# Minibinder design against a Terrabacteria NAD(P)-binding domain-containing protein

An aspartate stands out from a mostly hydrophobic helix face on the target, an NAD(P)-binding domain-containing protein from the Terrabacteria group. The starting 77-residue minibinder lays its first helix against this face and pairs its third strand with a target strand. All structures and binding outcomes here are predictions from modelled interfaces, not measurements.

Target sequence: MARLRVAVLGLGEAGSAIAQDLLLAGAEVVGFDPVPEKTVPGLLRAQSEAEAAEGASLVLSVNWARVAREVAEKVAPVLRPGQVYADLLSTRQNWGPPL

Starting binder: MPDRLVTVTIEQQDENGRVLASVTLTVTERQIRMLRVVLRSLARLGIVRGRIYRVDESGRPVEVLSAGDGPWSLVDQ

Here is the predicted structure of the unmutated complex.
Amino acid sequence: MARLRVAVLGLGEAGSAIAQDLLLAGAEVVGFDPVPEKTVPGLLRAQSEAEAAEGASLVLSVNWARVAREVAEKVAPVLRPGQVYADLLSTRQNWGPPL
Amino acid sequence: MPDRLVTVTIEQQDENGRVLASVTLTVTERQIRMLRVVLRSLARLGIVRGRIYRVDESGRPVEVLSAGDGPWSLVDQ
């Protein structure tokens, strides 16, 4: 069975933990973080958010709110039918409820 | 298992089991397996806010749910 490709955009504490869980579950994980040293064992690093997202069946953005918007703007032009994009707010500095 | 499309529901429930929000996705079985992993990870990490989009036939992301505080779970079919 071919492994499902999952993109993880943002490799802070939360994104790295999610990526590790996905790798253990047998996914092919492609990641990106602007900090080049951020990675996990077994993860394939892309050179950009769009490169990581292109060809992935699931695209997970794990960033706080301002960064998450910027990532979405970079990724939206390369999304294709059938992909699922999840904007998952990292909670290191909590993004409080808006209203 | 072939890449057939199935429809699944992701729910957010309160402490009494009342459904506060739900989203319905039409996805492949392989996507469901990995979504299950992701949702378990989110619960362990305390990540309860997010937006989920499915990309439609025109290539536009279609927001299917933006929900408040979680947790989120897949509803088995």

Replacements are always in the binder. Each mutant is compared with the parent sequence, the best design up to that point, and succeeds it only if predicted to be better.

Mutant 1. With R30Q and V55I, the modelled chance of binding is about unchanged. On the binder helix, Q30 keeps the arginine's hydrogen bond to the backbone of target A2. On the strand, I55 preserves the valine's packing and its backbone bonds to target G82 and Q83, probably because both side chains are β-branched and hydrophobic.

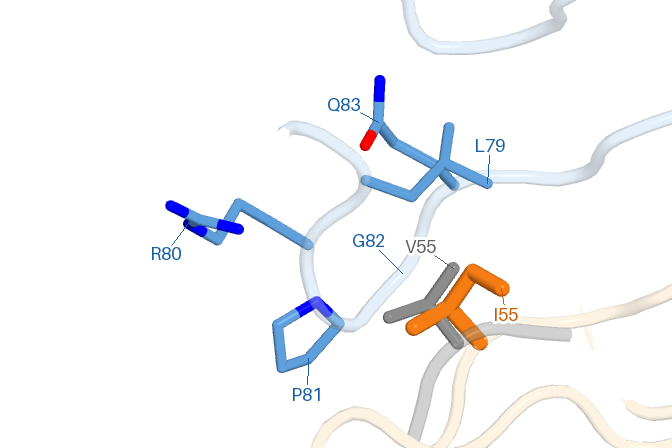
V55I beside target L79 to Q83, with the old side chain gray, the new one orange and target residues blue. Each close-up shows one of several predicted models, with close polar atoms joined by dashes; some don't hold up in repeat predictions, and the text doesn't count them.

Mutant 2. R33E, L42Q and R49Y leave the binder about as likely to bind, by the model. Helix position 33 had little contact to lose. Position 42 trades packing against target L88 for a hydrogen bond to Q93, and strand position 49 loses its backbone bond to target L89. The binder shifts, bringing its I10 and V23 against target W95, which may compensate.

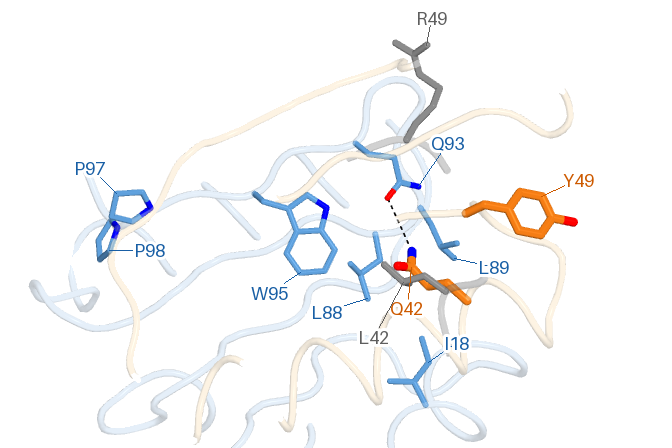
L42Q and R49Y near target L88, L89, Q93 and W95.

Mutant 3. R44Y and E57N make no real difference to predicted binding. Helix position 44 gives up its salt bridge to the target's aspartate, D21, while loop position 57 only grazed the target. The binder again moves and finds new contacts, at target W95 and G96, so the bridge seems dispensable in this pose.

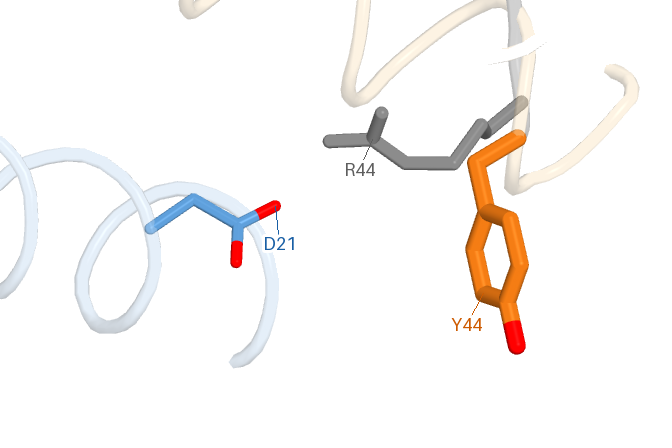
R44Y beside target D21.

Mutant 4. Q31P, M34Y and V55P give a binder that is less likely to bind, by the model, and it cannot be placed reliably on the target. Proline lacks the backbone NH used in helices and strand pairing. Tyrosine may also crowd the hydrophobic patch around target L4 and L22 that held M34. Any of these could be responsible.

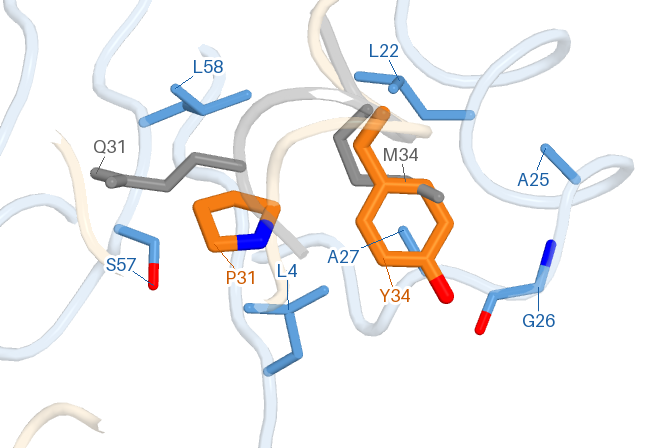
M34Y and Q31P near target L4, L22, A27 and L58.

Mutant 5. Q31L, L39F and R49Y make binding more likely, by the model. Helix position 31 exchanges hydrogen bonds to the target backbone for packing against L4, S57 and V84, a largely nonpolar spot. Y49 lies against target T91, R92 and W95, while F39 makes no lasting contact. The new packing may explain the gain, and all three replacements enter the parent sequence.

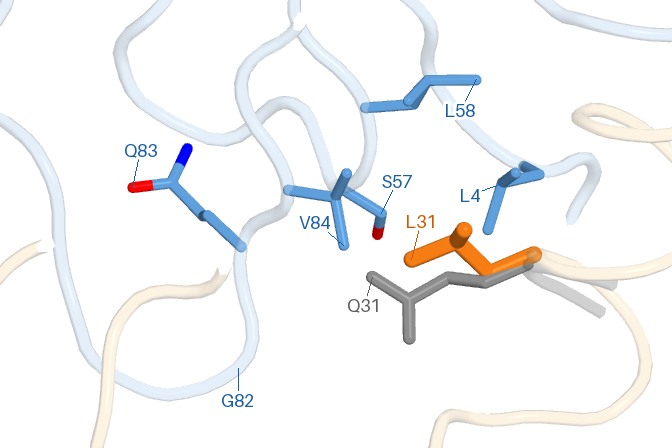
Q31L among target L4, S57, L58 and V84.

Mutant 6. R30E, S41Y and A67D leave the binder much less likely to bind, by the model. At helix position 41, a hydrogen bond to target D21 gives way to a ring against A14, A17 and I18. Binder V37, V38 and L45 each lose some packing, suggesting that the tyrosine props the helix away. E30 also drops the bond to target A2, and D67 no longer brushes target W95.

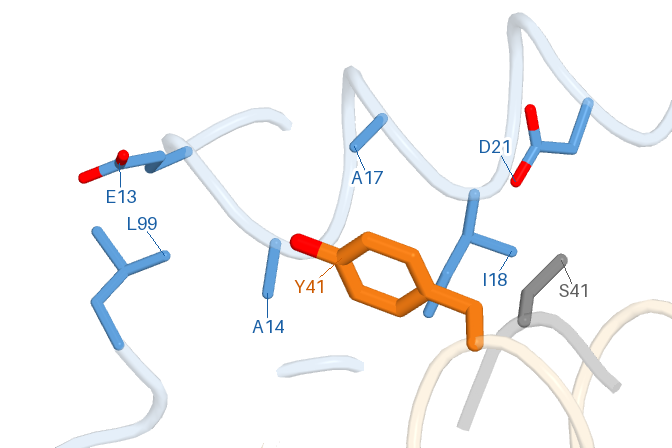
S41Y near target A14, A17, I18 and D21.

Mutant 7. Y53M, V55L and E57P lower the modelled likelihood of binding. Strand residue M53 stays paired with target Y85 but misses P98 and L99, which the tyrosine reached. L55 loses the backbone bonds to target G82 and Q83, and P57 makes no steady contact. Looser strand pairing and packing are plausible causes.

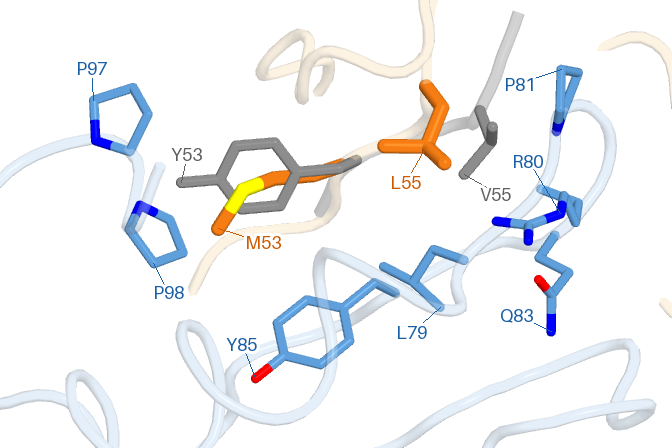
V55L and Y53M near target L79 to P81, Q83, Y85 and P98.

Mutant 8. With L31R, Y49A and Y53V, binding is far less likely, by the model. R31 bonds to the backbone of target G82 but leaves L4 and V84. A49 touches target L88 in place of T91, R92 and W95, and V53 loses side-chain contact with target Y85 and P98. Removing both rings probably strips too much packing from the strand.

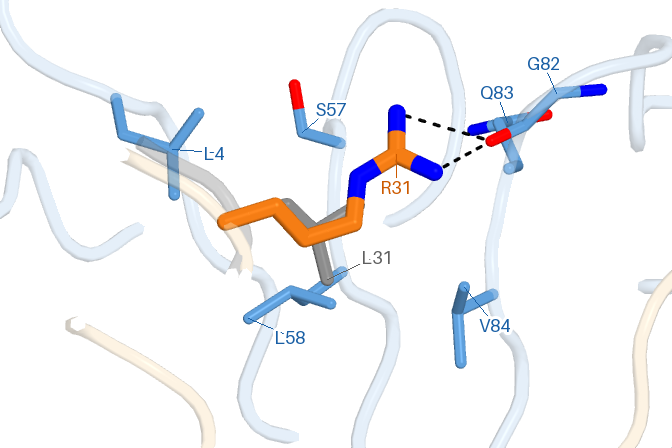
L31R near target L4, L58, G82 and V84.

Mutant 9. The binder carrying D3F, I52Y and V55W is less likely to bind, by the model. Loop residue F3 stays clear of the target, and strand residue Y52 adds contact with target L88. W55 reaches target A76 and Y85 but forfeits the backbone bonds to G82 and Q83, so extra bulk seems a poor substitute for pairing.

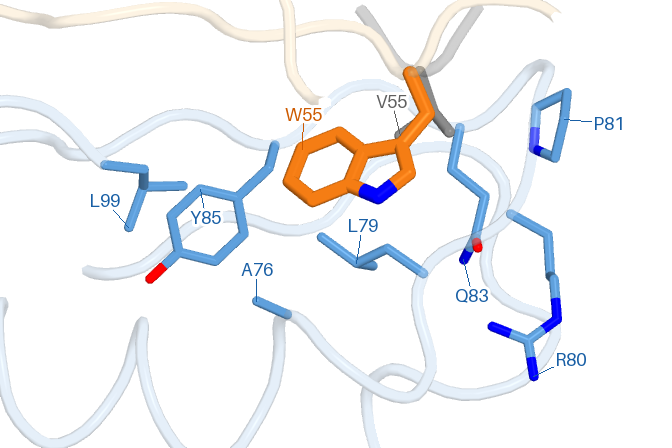
V55W near target A76, L79, R80 and Y85.

Mutant 10. Y49Q, G50L and G59A leave predicted binding roughly level. Q49 trades the ring's packing around target W95 for a backbone bond and packing with L89, apparently an even exchange. Strand positions 50 and 59 only skim the target, before and after.

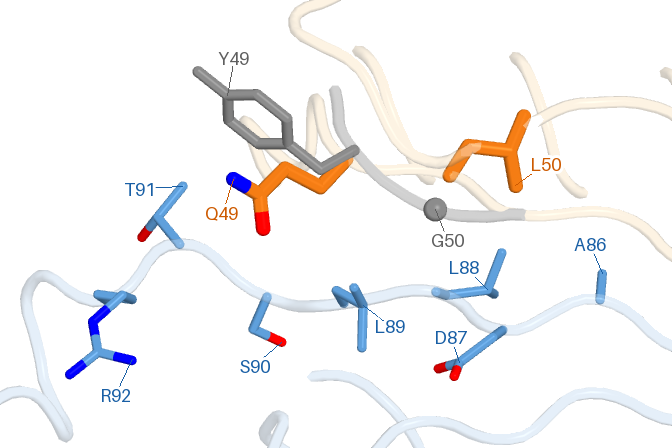
Y49Q and G50L along target A86 to R92.

Mutant 11. Binding becomes less likely, by the model, with P2I, V55K and E57R. Loop residues I2 and R57 make only glancing contact. K55 bonds to the backbone of target A76 but abandons R80 to Q83, again undoing this end of the strand pairing, which is the likeliest cost.

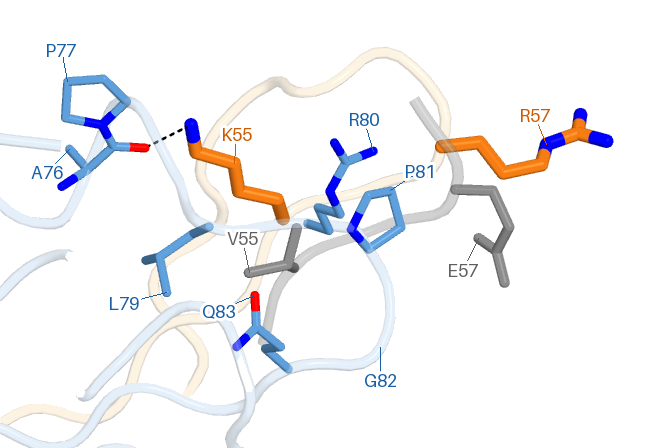
V55K and E57R near target A76 and L79 to Q83.

Mutant 12. M1S and L31E have no clear effect on the modelled chance of binding. The binder's first residue lets go of target M1, and E31 keeps only target L4. Binder R54 gains a bond to the backbone of target G82, perhaps offsetting this. Position 31 appears not to require a hydrophobic side chain.

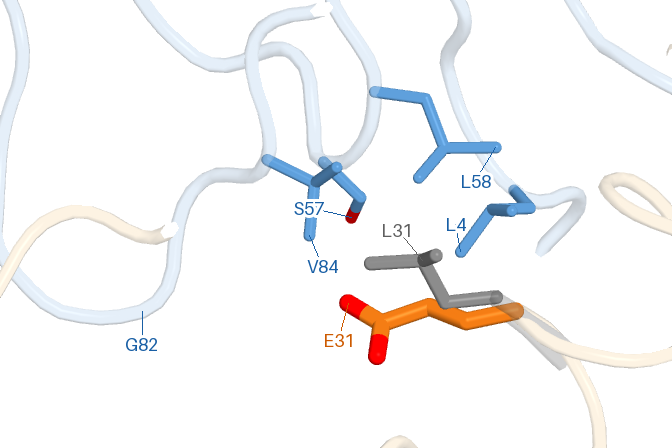
L31E near target L4, S57 and V84.

Mutant 13. L42M and R54V yield a binder more likely to bind, by the model. M42 rests against target L88 as the leucine did, and position 54 still only brushes target Q83 and V84. The contacts do not explain the gain, though valine generally suits a strand. Both replacements join the parent sequence.

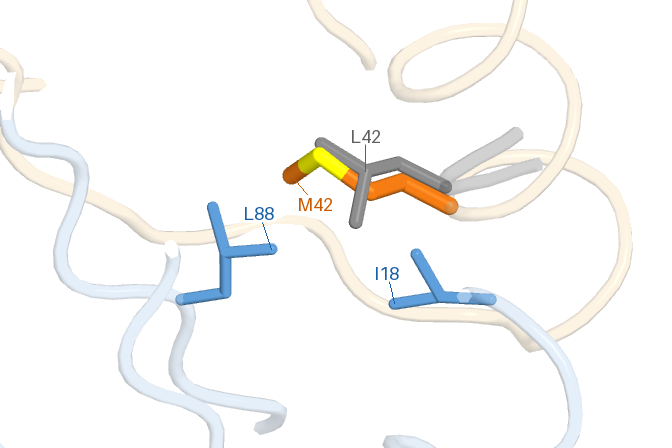
L42M beside target I18 and L88.

Mutant 14. R30A, Y49R and I52L raise the modelled likelihood of binding. A30 gives up the bond to target A2. In this parent, Y49 pairs with target L89; R49 keeps that bond and lies against target W95 and R92, despite the latter's like charge. L52 settles against target V84 and A86, which the isoleucine hardly reached. Closer strand packing may be the benefit, and all three are carried forward.

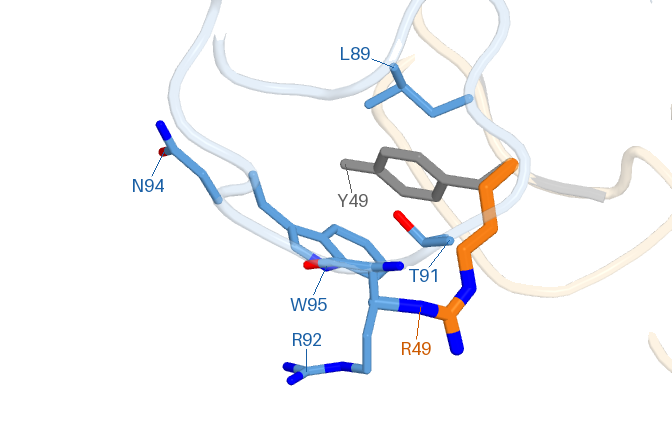
Y49R near target L89, R92 and W95.

Mutant 15. R4E, S41R and W72I make the binder far less likely to bind, by the model. Its loop position 4 stays out of contact. R41 forms a salt bridge with target D21, but binder R44 loses its own and V37 leaves target A25, again suggesting crowding at position 41. I72, on the binder's fifth strand, also loses the tryptophan's contact with target L88.

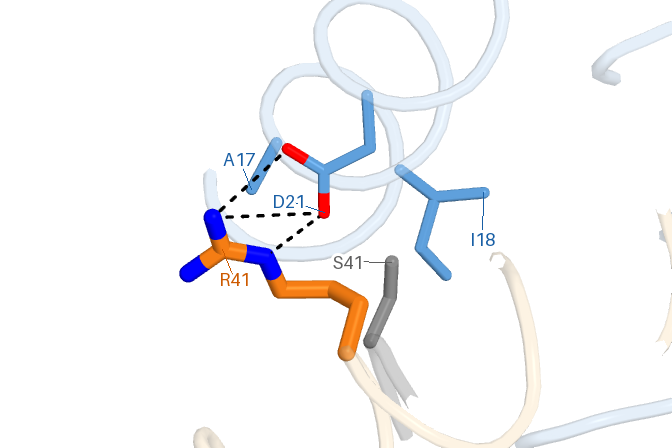
S41R beside target A17, I18 and D21.

Mutant 16. Predicted binding falls sharply with L31A, V55A and P61K. A31 scarcely reaches target L4 and L58, A55 loses both packing and pairing, and K61, on the fourth strand, leaves target L79 and L99. The binder shifts, and its R51 unpairs from target D87. Too many nonpolar supports have probably gone at once.

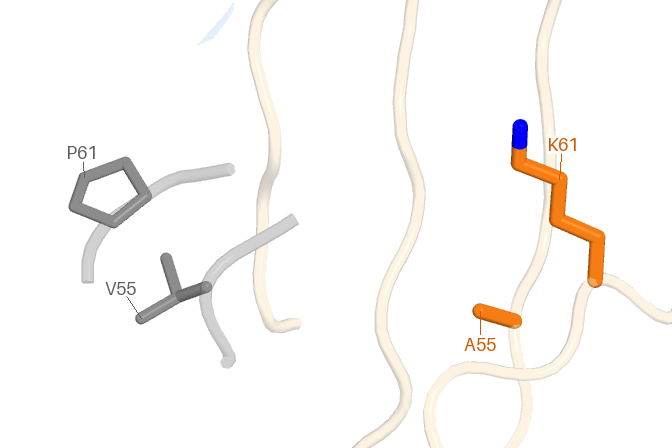
V55A and P61K, with the old binder laid onto the new pose and no target residue close enough to draw.

Mutant 17. With L52F, V55I and E57G, the binder is much less likely to bind, by the model. F52 keeps target A86 but loses V84, and binder W72 comes off target L88. I55 retains its backbone bonds and was tolerated in mutant 1, so suspicion falls on the ring at 52 or the flexible glycine at 57, though neither is isolated.

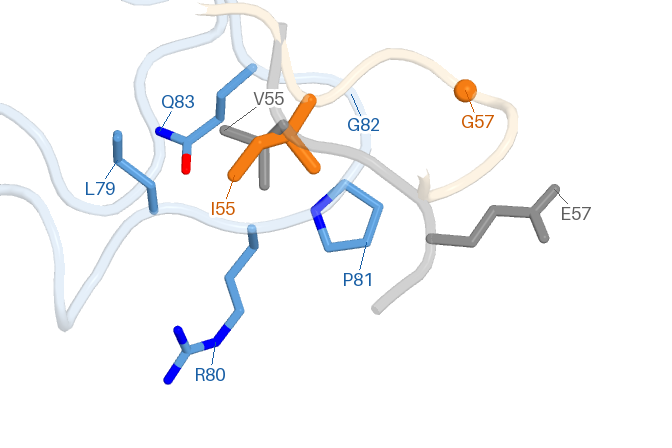
V55I and E57G near target L79 to Q83.

The best design overall is mutant 14, which has a confidently modelled interface and is far more likely to bind than the start, by the model. It carries R30A, Q31L, L39F, L42M, I52L and R54V, with position 49 back at arginine.

Final binder: MPDRLVTVTIEQQDENGRVLASVTLTVTEALIRMLRVVFRSMARLGIVRGRLYVVDESGRPVEVLSAGDGPWSLVDQ

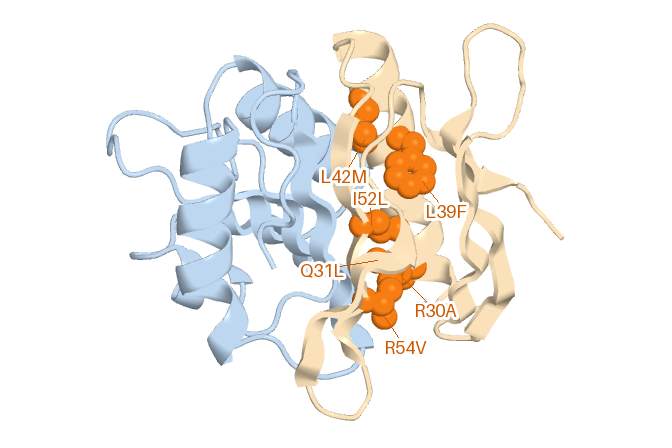
The final complex, with the target pale blue, the binder pale orange and side chains that differ from the start as orange spheres.

The predictions favor a binder with a hydrophobic helix face and a fully paired strand, although grouped replacements leave individual effects uncertain. On the helix, binder L31, M34, L35, V37, V38, M42 and L45 cover the target's nonpolar surface, including L4, I18, L22, L58 and L88. Facing target D21, a small hydrogen-bonding serine is favored at 41, while the salt bridge from 44 appears optional.

On the strand, binder positions 49, 51, 53 and 55 pair with target L89, D87, Y85 and G82/Q83. The model favors leucine at 52, tyrosine at 53 and a β-branched hydrophobic residue at 55, supported by binder P61 and W72. Position 49 accepts arginine, tyrosine or glutamine. The changes to avoid, by these predictions, are bulk at 41, rings at 52, loss of the ring at 53, proline at 31, and anything at 55 that breaks the backbone pairing.